User: How does this starting nanobody sit on its target, the bacterial endoribonuclease YbeY?

Target: MVRKIAKETLNALGSPDGELSICLVNDREITELNQKYLHRSHPTDVLAFSMREGAFSEINPQLLGDVVISVETAKRQAEEKGHSLAEEVCILLIHGILHLFGYNHETPTSDAKTMRKKEKELFRLMREKLIFPKK

Starting nanobody: EVQLVESGGGVVQPGGSLRLSCAASGSVFRFSALAWYRQAPGKQRELVALISVLGRTSSADSVKGRFTISRVNAKDTVYLQMNSLRPEDTALYYCYMLVNVNGIPDDYWGQGTLVTVSS

In silico complex, binder last:
């Protein structure tokens, strides 16, 4: 299912040939990076590692990067929001992919609204095209 | 502080093989993309091969089929296996590490290890 979500998200973004990898990890694994780079000691839900910048595009411009999702955090957020785990993972994956495309919610408020609008649009599309497991 | 230390360079005859290693200090290797660059005398530095955080690889056309990049996260080490070496592969080889988390890039370079392919 994660592969289908990624494929349909890339298609909707006009990049059907885009290459990325997705890893589902626990809170421990993702917290180390947060503490080191973002000066936080708490788990985060998703991290995106973009390879579109710098010299990497010289060899493979289709390589977008990698997305890492904490399943434990996704479970907690799904319970809080009343979503299934599959729906929450979909939301986080869309968020991570948008970061690979350069969307950013840490800059001016208009950029954050643009990203949020795009996230909602893509999630609606995924719900229309995909069947989520109930849980 | 992140430091990258390359090793494995040396002198080899054409057709020979070498394996380069790059050991990283610091805790972020697992979440880093890695690459090998090289710079031959009088030439610009060029990207040779890369490996993503999750292990997807790509390499320059000039080395495809001959060079293989790999990583072992448990050792915080990235490797370049170089086979069927040619004199034009003679260069200083650099390890490169990129952490680009949510659009905030941070990069690191090693000091380089010399590979000489002498006929």
């Amino acid at each position: 299912m994660v592969r289908k979500i990624a494929k349909e998200t890339l298609n909707a973004l006009g990049s059907p040939d885009g290459e990325l990898s997705i890893c589902l990890v626990n809170d421990r694994e993702i917290t180390e990076l947060n503490q080191k780079y973002l000066h936080r000691s708490h788990p985060t839900d998703v991290l995106a590692f973009s390879m579109r910048e710098g010299a990497f595009s010289e060899i493979n411009p289709q390589l977008l990067g990698d997305v890492v999702i904490s399943v434990e955090t996704a479970k907690r957020q799904a319970e809080e929001k009343g979503h299934s785990l599959a729906e929450e993972v979909c939301i986080l994956l869309i968020h991570g992919i948008l970061h690979l495309f350069g969307y950013n919610h840490e800059t001016p408020t208009s950029d954050a609204k643009t990203m949020r609008k795009k996230e909602k649009e893509l999630f609606r599309l995924m719900r229309e095209k995909l069947i989520f497991p109930k849980k | 502080e992140v430091q990258l230390v390359e090793s494995g360079g040396g002198v080899v005859q054409p057709g020979g093989s070498l394996r380069l290693s790059c050991a990283a200090s610091g805790s972020v290797f697992r979440f880093s993309a890695l690459a090998w660059y090289r710079q031959a005398p009088g030439k610009q530095r060029e990207l040779v091969a890369l490996i993503s955080v999750l292990g997807r690889t790509s390499s320059a056309d000039s080395v495809k089929g001959r060079f293989t990049i790999s990583r072992v996260n448990a050792k915080d080490t990235v490797y370049l296996q170089m086979n069927s070496l040619r004199p034009e592969d003679t260069a200083l080889y650099y390890c490169y590490m990129l952490v680009n988390v949510n659009g905030i890039p941070d990069d690191y370079w090693g000091q380089g290890t010399l590979v000489t392919v002498s006929s």

Advisor: The binder's CDR1 lies against target L33, Y37 and F49, while CDR2 hydrogen-bonds to target D66 and forms a salt bridge with target E19. CDR3 pairs its backbone with target A48 and S50, and binder A35, L47, L50, Y96 and L98 gather around target F56. Numbering is sequential along each chain, not an antibody scheme. Every structure, gain, loss and unchanged result here is computed rather than measured.

User: What does the binder mutation V53N do?

Advisor: It is predicted to improve binding, and the mutant becomes the parent sequence. In CDR2, valine touches target F49 and D66 and bonds to D66 through its backbone. Asparagine also hydrogen-bonds to D66 but rests against target M51. The pose shifts and binder F31 gains contacts, so the benefit may not be local.

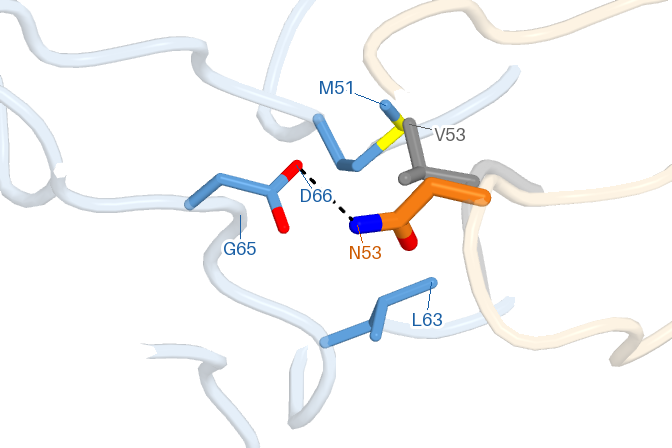
V53N, old binder overlaid on the new pose, with the old side chain gray, the new orange, and target M51, L63 and D66 blue. Here and below, any dashes link polar atoms that lie close in one sampled model; the discussion ignores those that don't recur across predictions.

User: What about F31M, N53V, S58N and I104R together?

Advisor: This mutant scores above the parent sequence and replaces it. In CDR1, M31 keeps phenylalanine's contacts with target L33 and F49 but drops C23, D66 and V68. The restored V53 returns to target F49, N58 grazes target N60, and R104 has no stable partner. The pose moves again, and no single mutation can take the credit.

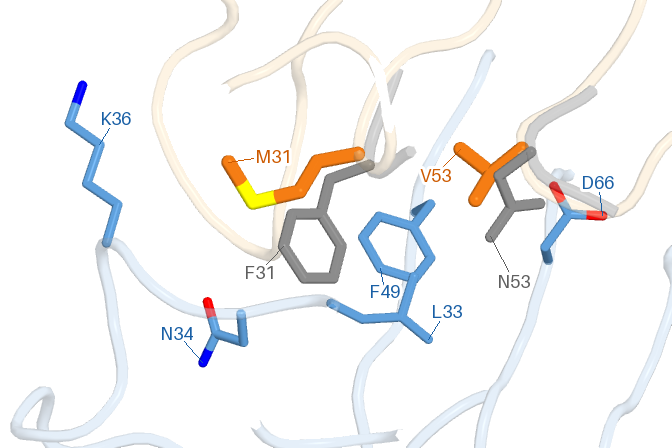
F31M and N53V, old binder overlaid on the new pose, near target L33, F49 and D66.

User: And N100M in CDR3?

Advisor: The mutant is far less likely to bind, by the model. Asparagine holds the backbone of target S50 through both its own backbone and its side chain. Methionine touches target F49 and S50, but those hydrogen bonds vanish and the pose shifts, suggesting that they anchor the loop.

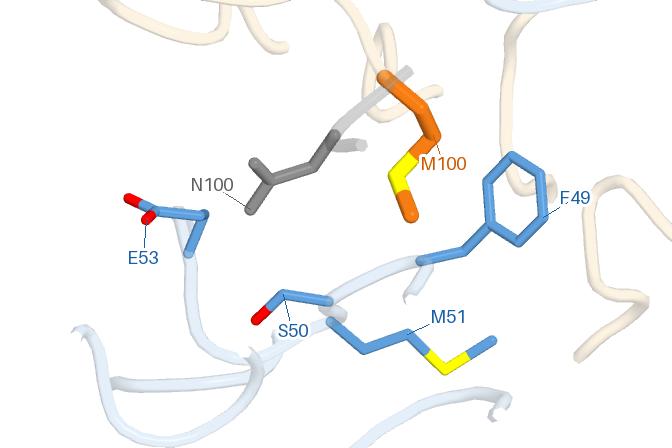
N100M beside target F49, S50, M51 and E53.

User: How does V99I fare?

Advisor: It scores level with the parent sequence, which keeps valine. The larger CDR3 side chain reaches target Y37, where valine has no lasting contact, but this brings no evident benefit.

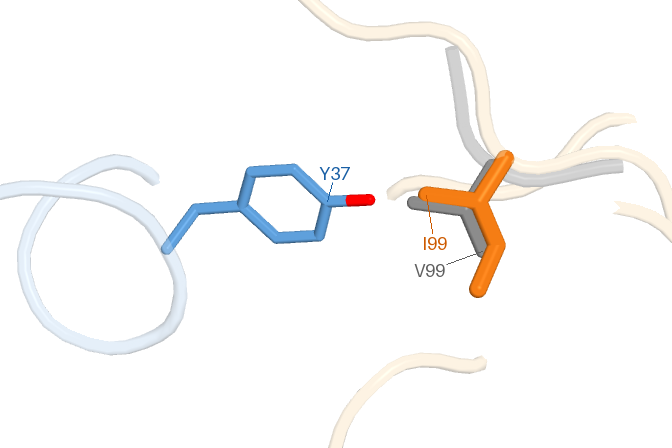
V99I beside target Y37.

User: What happens with P105R?

Advisor: P105R is predicted to be helpful and joins the parent sequence. Proline in CDR3 rests on target E53, whereas arginine finds no consistent partner. The gain may be indirect: binder L47 now meets target F56, binder N58 settles against target N60, and binder N102 bonds to the backbone of target V46.

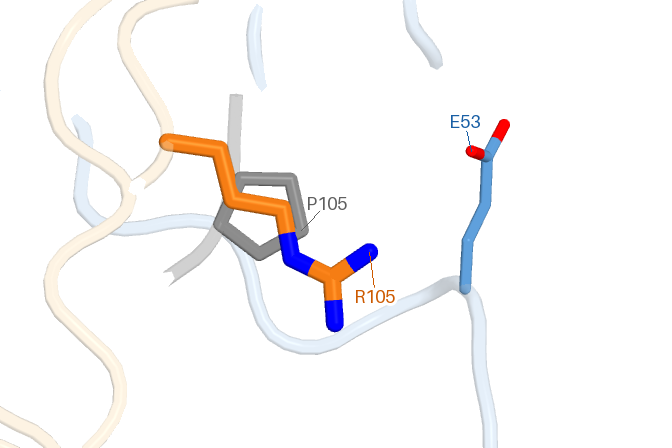
P105R beside target E53.

User: And V101F?

Advisor: It is predicted to impair binding. Valine in CDR3 sits against target Y37 and F49. Phenylalanine keeps F49 but trades Y37 for target L38 and L47, and binder M31 loses target L33. The ring may be too bulky for this spot.

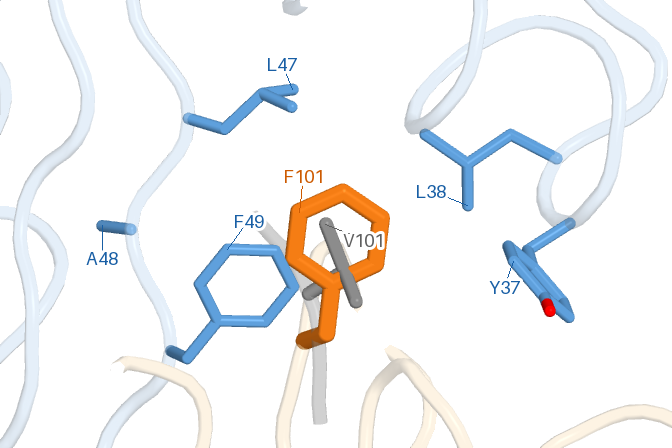
V101F among target Y37, L38, L47 and F49.

User: What does S59R do in CDR2?

Advisor: It is predicted to be harmless, but brings no gain and is not kept. Serine and arginine both only brush target I59.

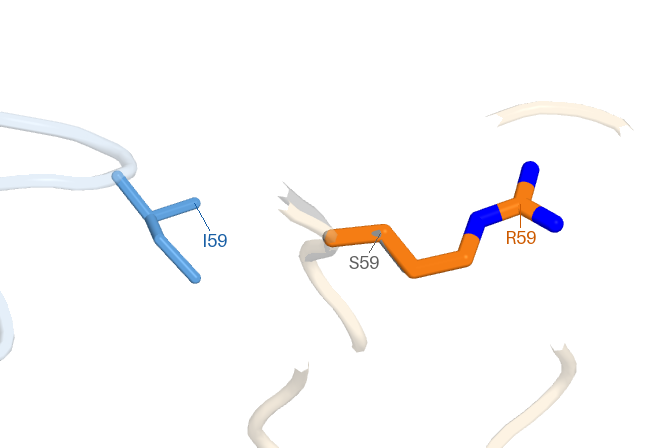
S59R beside target I59.

User: How about V101I?

Advisor: This mutant scores below the parent sequence. Isoleucine retains target Y37 and F49 and adds target L47, so its own contacts do not explain the drop. Taken with V101F, it suggests that the site prefers a side chain no larger than valine.

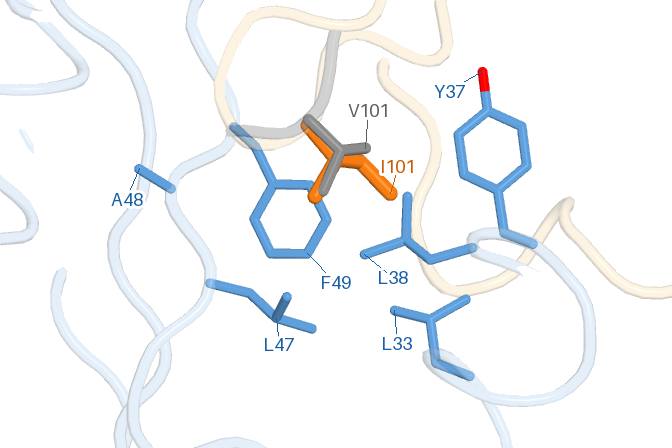
V101I among target Y37, L47 and F49.

User: And S59T?

Advisor: The mutant is about as likely to bind as the parent sequence, by the model. Threonine, like serine, just skims target I59, and serine stays.

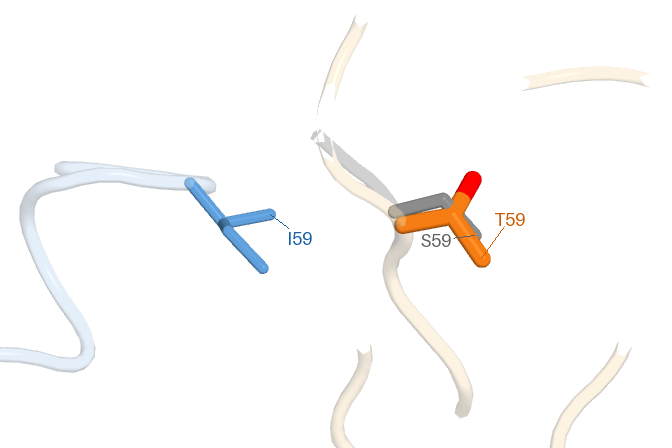
S59T beside target I59.

User: What about S59N?

Advisor: Predicted binding is essentially unchanged, and the mutation is not adopted. Asparagine also makes only glancing contact with target I59, so this position probably lies too near the rim to matter much.

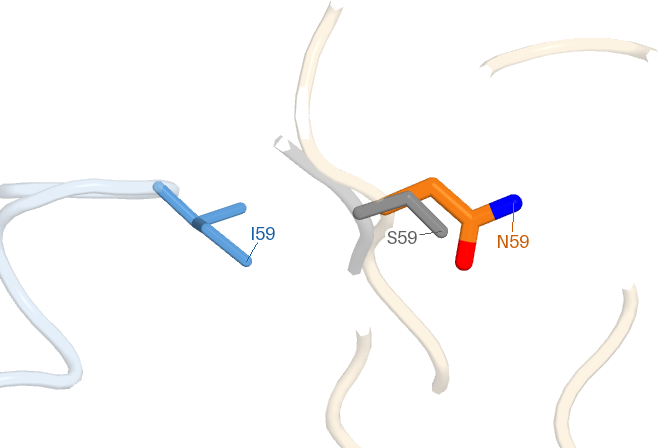
S59N beside target I59.

User: What do M31I, A33T, N58L and R104Q do together?

Advisor: They are predicted to be very harmful. I31 trades target L33 for L38, and T33 adds target F56 to its contact with M51. L58 cannot make asparagine's hydrogen bond to target N60, and Q104 gives up the contact arginine now has with target L38. Any of these could contribute, and none is tested alone.

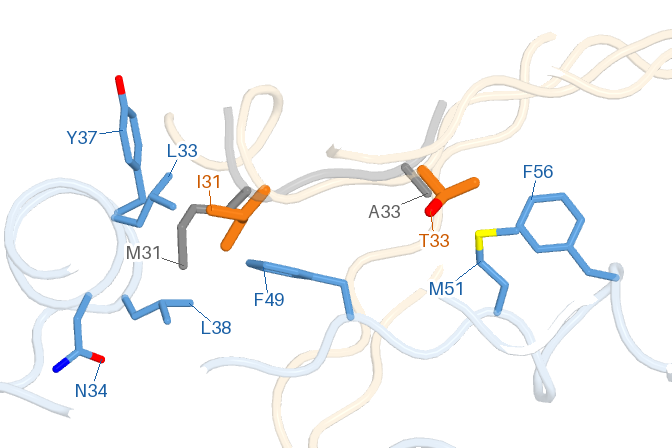
M31I and A33T near target L33, L38, F49, M51 and F56.

User: How does L50S fare?

Advisor: It scores below the parent sequence. Leucine in CDR2 lies against target F56 and L63, while serine reaches only F56. Binder R56 also loses its salt bridge to target E19. A small polar side chain probably covers this hydrophobic patch poorly.

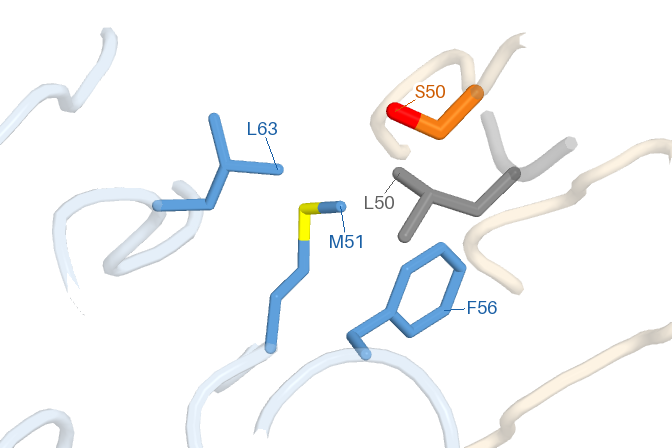
L50S near target M51, F56 and L63.

User: And L50I?

Advisor: This one is predicted to be neutral, and leucine stays. Isoleucine likewise keeps target F56 and loses L63. Hydrophobic bulk beside F56 therefore seems to matter more than the L63 contact itself.

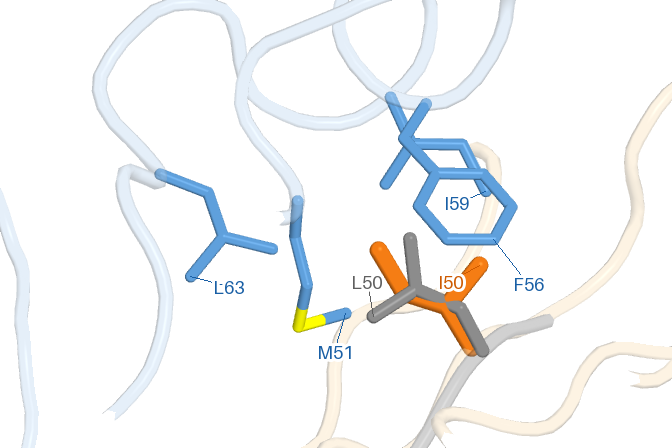
L50I near target F56, I59 and L63.

User: What does M31L do?

Advisor: The mutant scores about the same as the parent sequence and is not carried forward. Leucine covers target L33, Y37 and F49 just as methionine does, so either appears to suit this nonpolar surface.

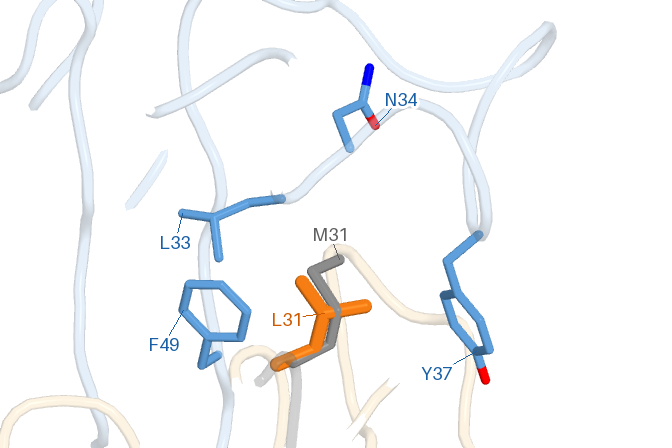
M31L among target L33, Y37 and F49.

User: What about Y96S?

Advisor: It is predicted to be harmless, though tyrosine is retained. Serine gives up the ring's contact with target F56. Meanwhile binder A33 reaches F56 and binder R105 forms a salt bridge with target E53, which may compensate.

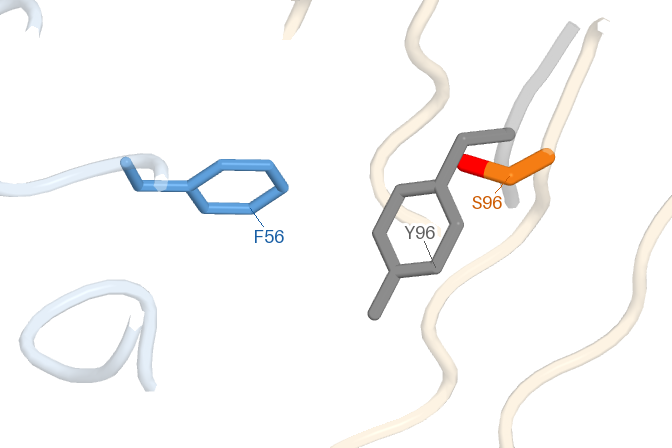
Y96S beside target F56.

User: And N100T?

Advisor: N100T is predicted to impair binding. Threonine still touches target S50 and hydrogen-bonds to its backbone, but the backbone-to-backbone bond is gone, as is binder N102's bond to target V46. Keeping part of the network may explain why it costs less than methionine.

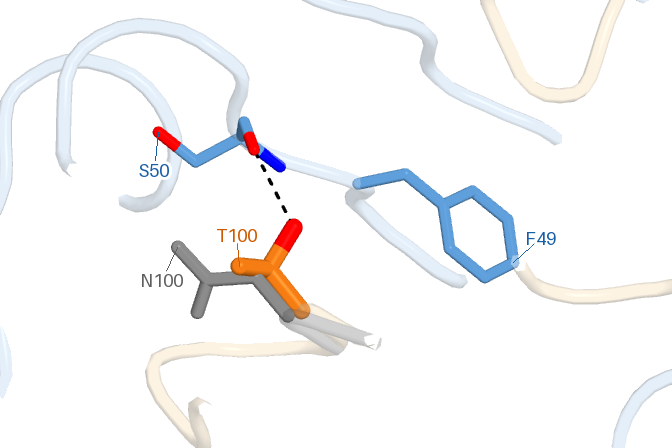
N100T beside target F49 and S50.

User: How does S52N fare?

Advisor: It scores far below the parent sequence. Serine in CDR2 tucks against target M51 and hydrogen-bonds to target D66. Asparagine still bonds to D66 but leaves M51, the pose shifts, and binder A33 loses M51 too. There may be room here for only a small side chain.

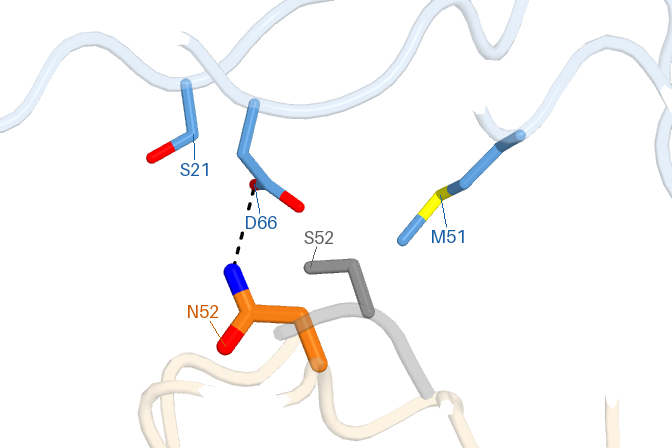
S52N near target S21, M51 and D66.

User: Which design is best overall?

Advisor: The P105R mutant, which differs from the start by F31M, S58N, I104R and P105R. It scores far above the starting design, with moderate confidence in its predicted interface.

Final nanobody: EVQLVESGGGVVQPGGSLRLSCAASGSVFRMSALAWYRQAPGKQRELVALISVLGRTNSADSVKGRFTISRVNAKDTVYLQMNSLRPEDTALYYCYMLVNVNGRRDDYWGQGTLVTVSS

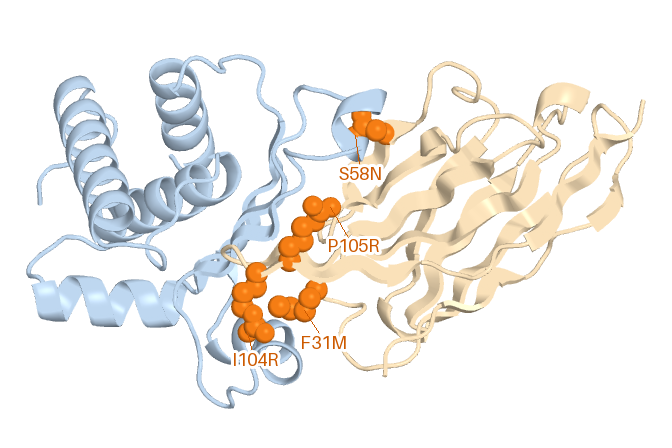
The final complex, target pale blue and binder pale orange, with side chains that differ from the start as orange spheres.

User: What does this target want from a binder?

Advisor: The predictions favor closely fitted polar anchors flanked by hydrophobic packing. In CDR3, that means asparagine at 100 to bond with the backbone of target S50, and compact valine at 101 against target Y37 and F49. Binder N102 extends the backbone pairing, though it is never varied. In CDR2, they favor a small serine at 52 beside target M51 and D66, and leucine or isoleucine at 50 over target F56. Methionine or leucine at binder position 31 suits target L33, Y37 and F49.

Arginine is favored over proline at binder position 105, perhaps indirectly, while N58 and R104 are supported only as part of a group. Binder positions 59, 96 and 99 tolerate the substitutions tried. The changes to avoid are added bulk at 52 or 101, a small polar residue at 50, and anything at 100 that breaks the backbone pairing with target S50.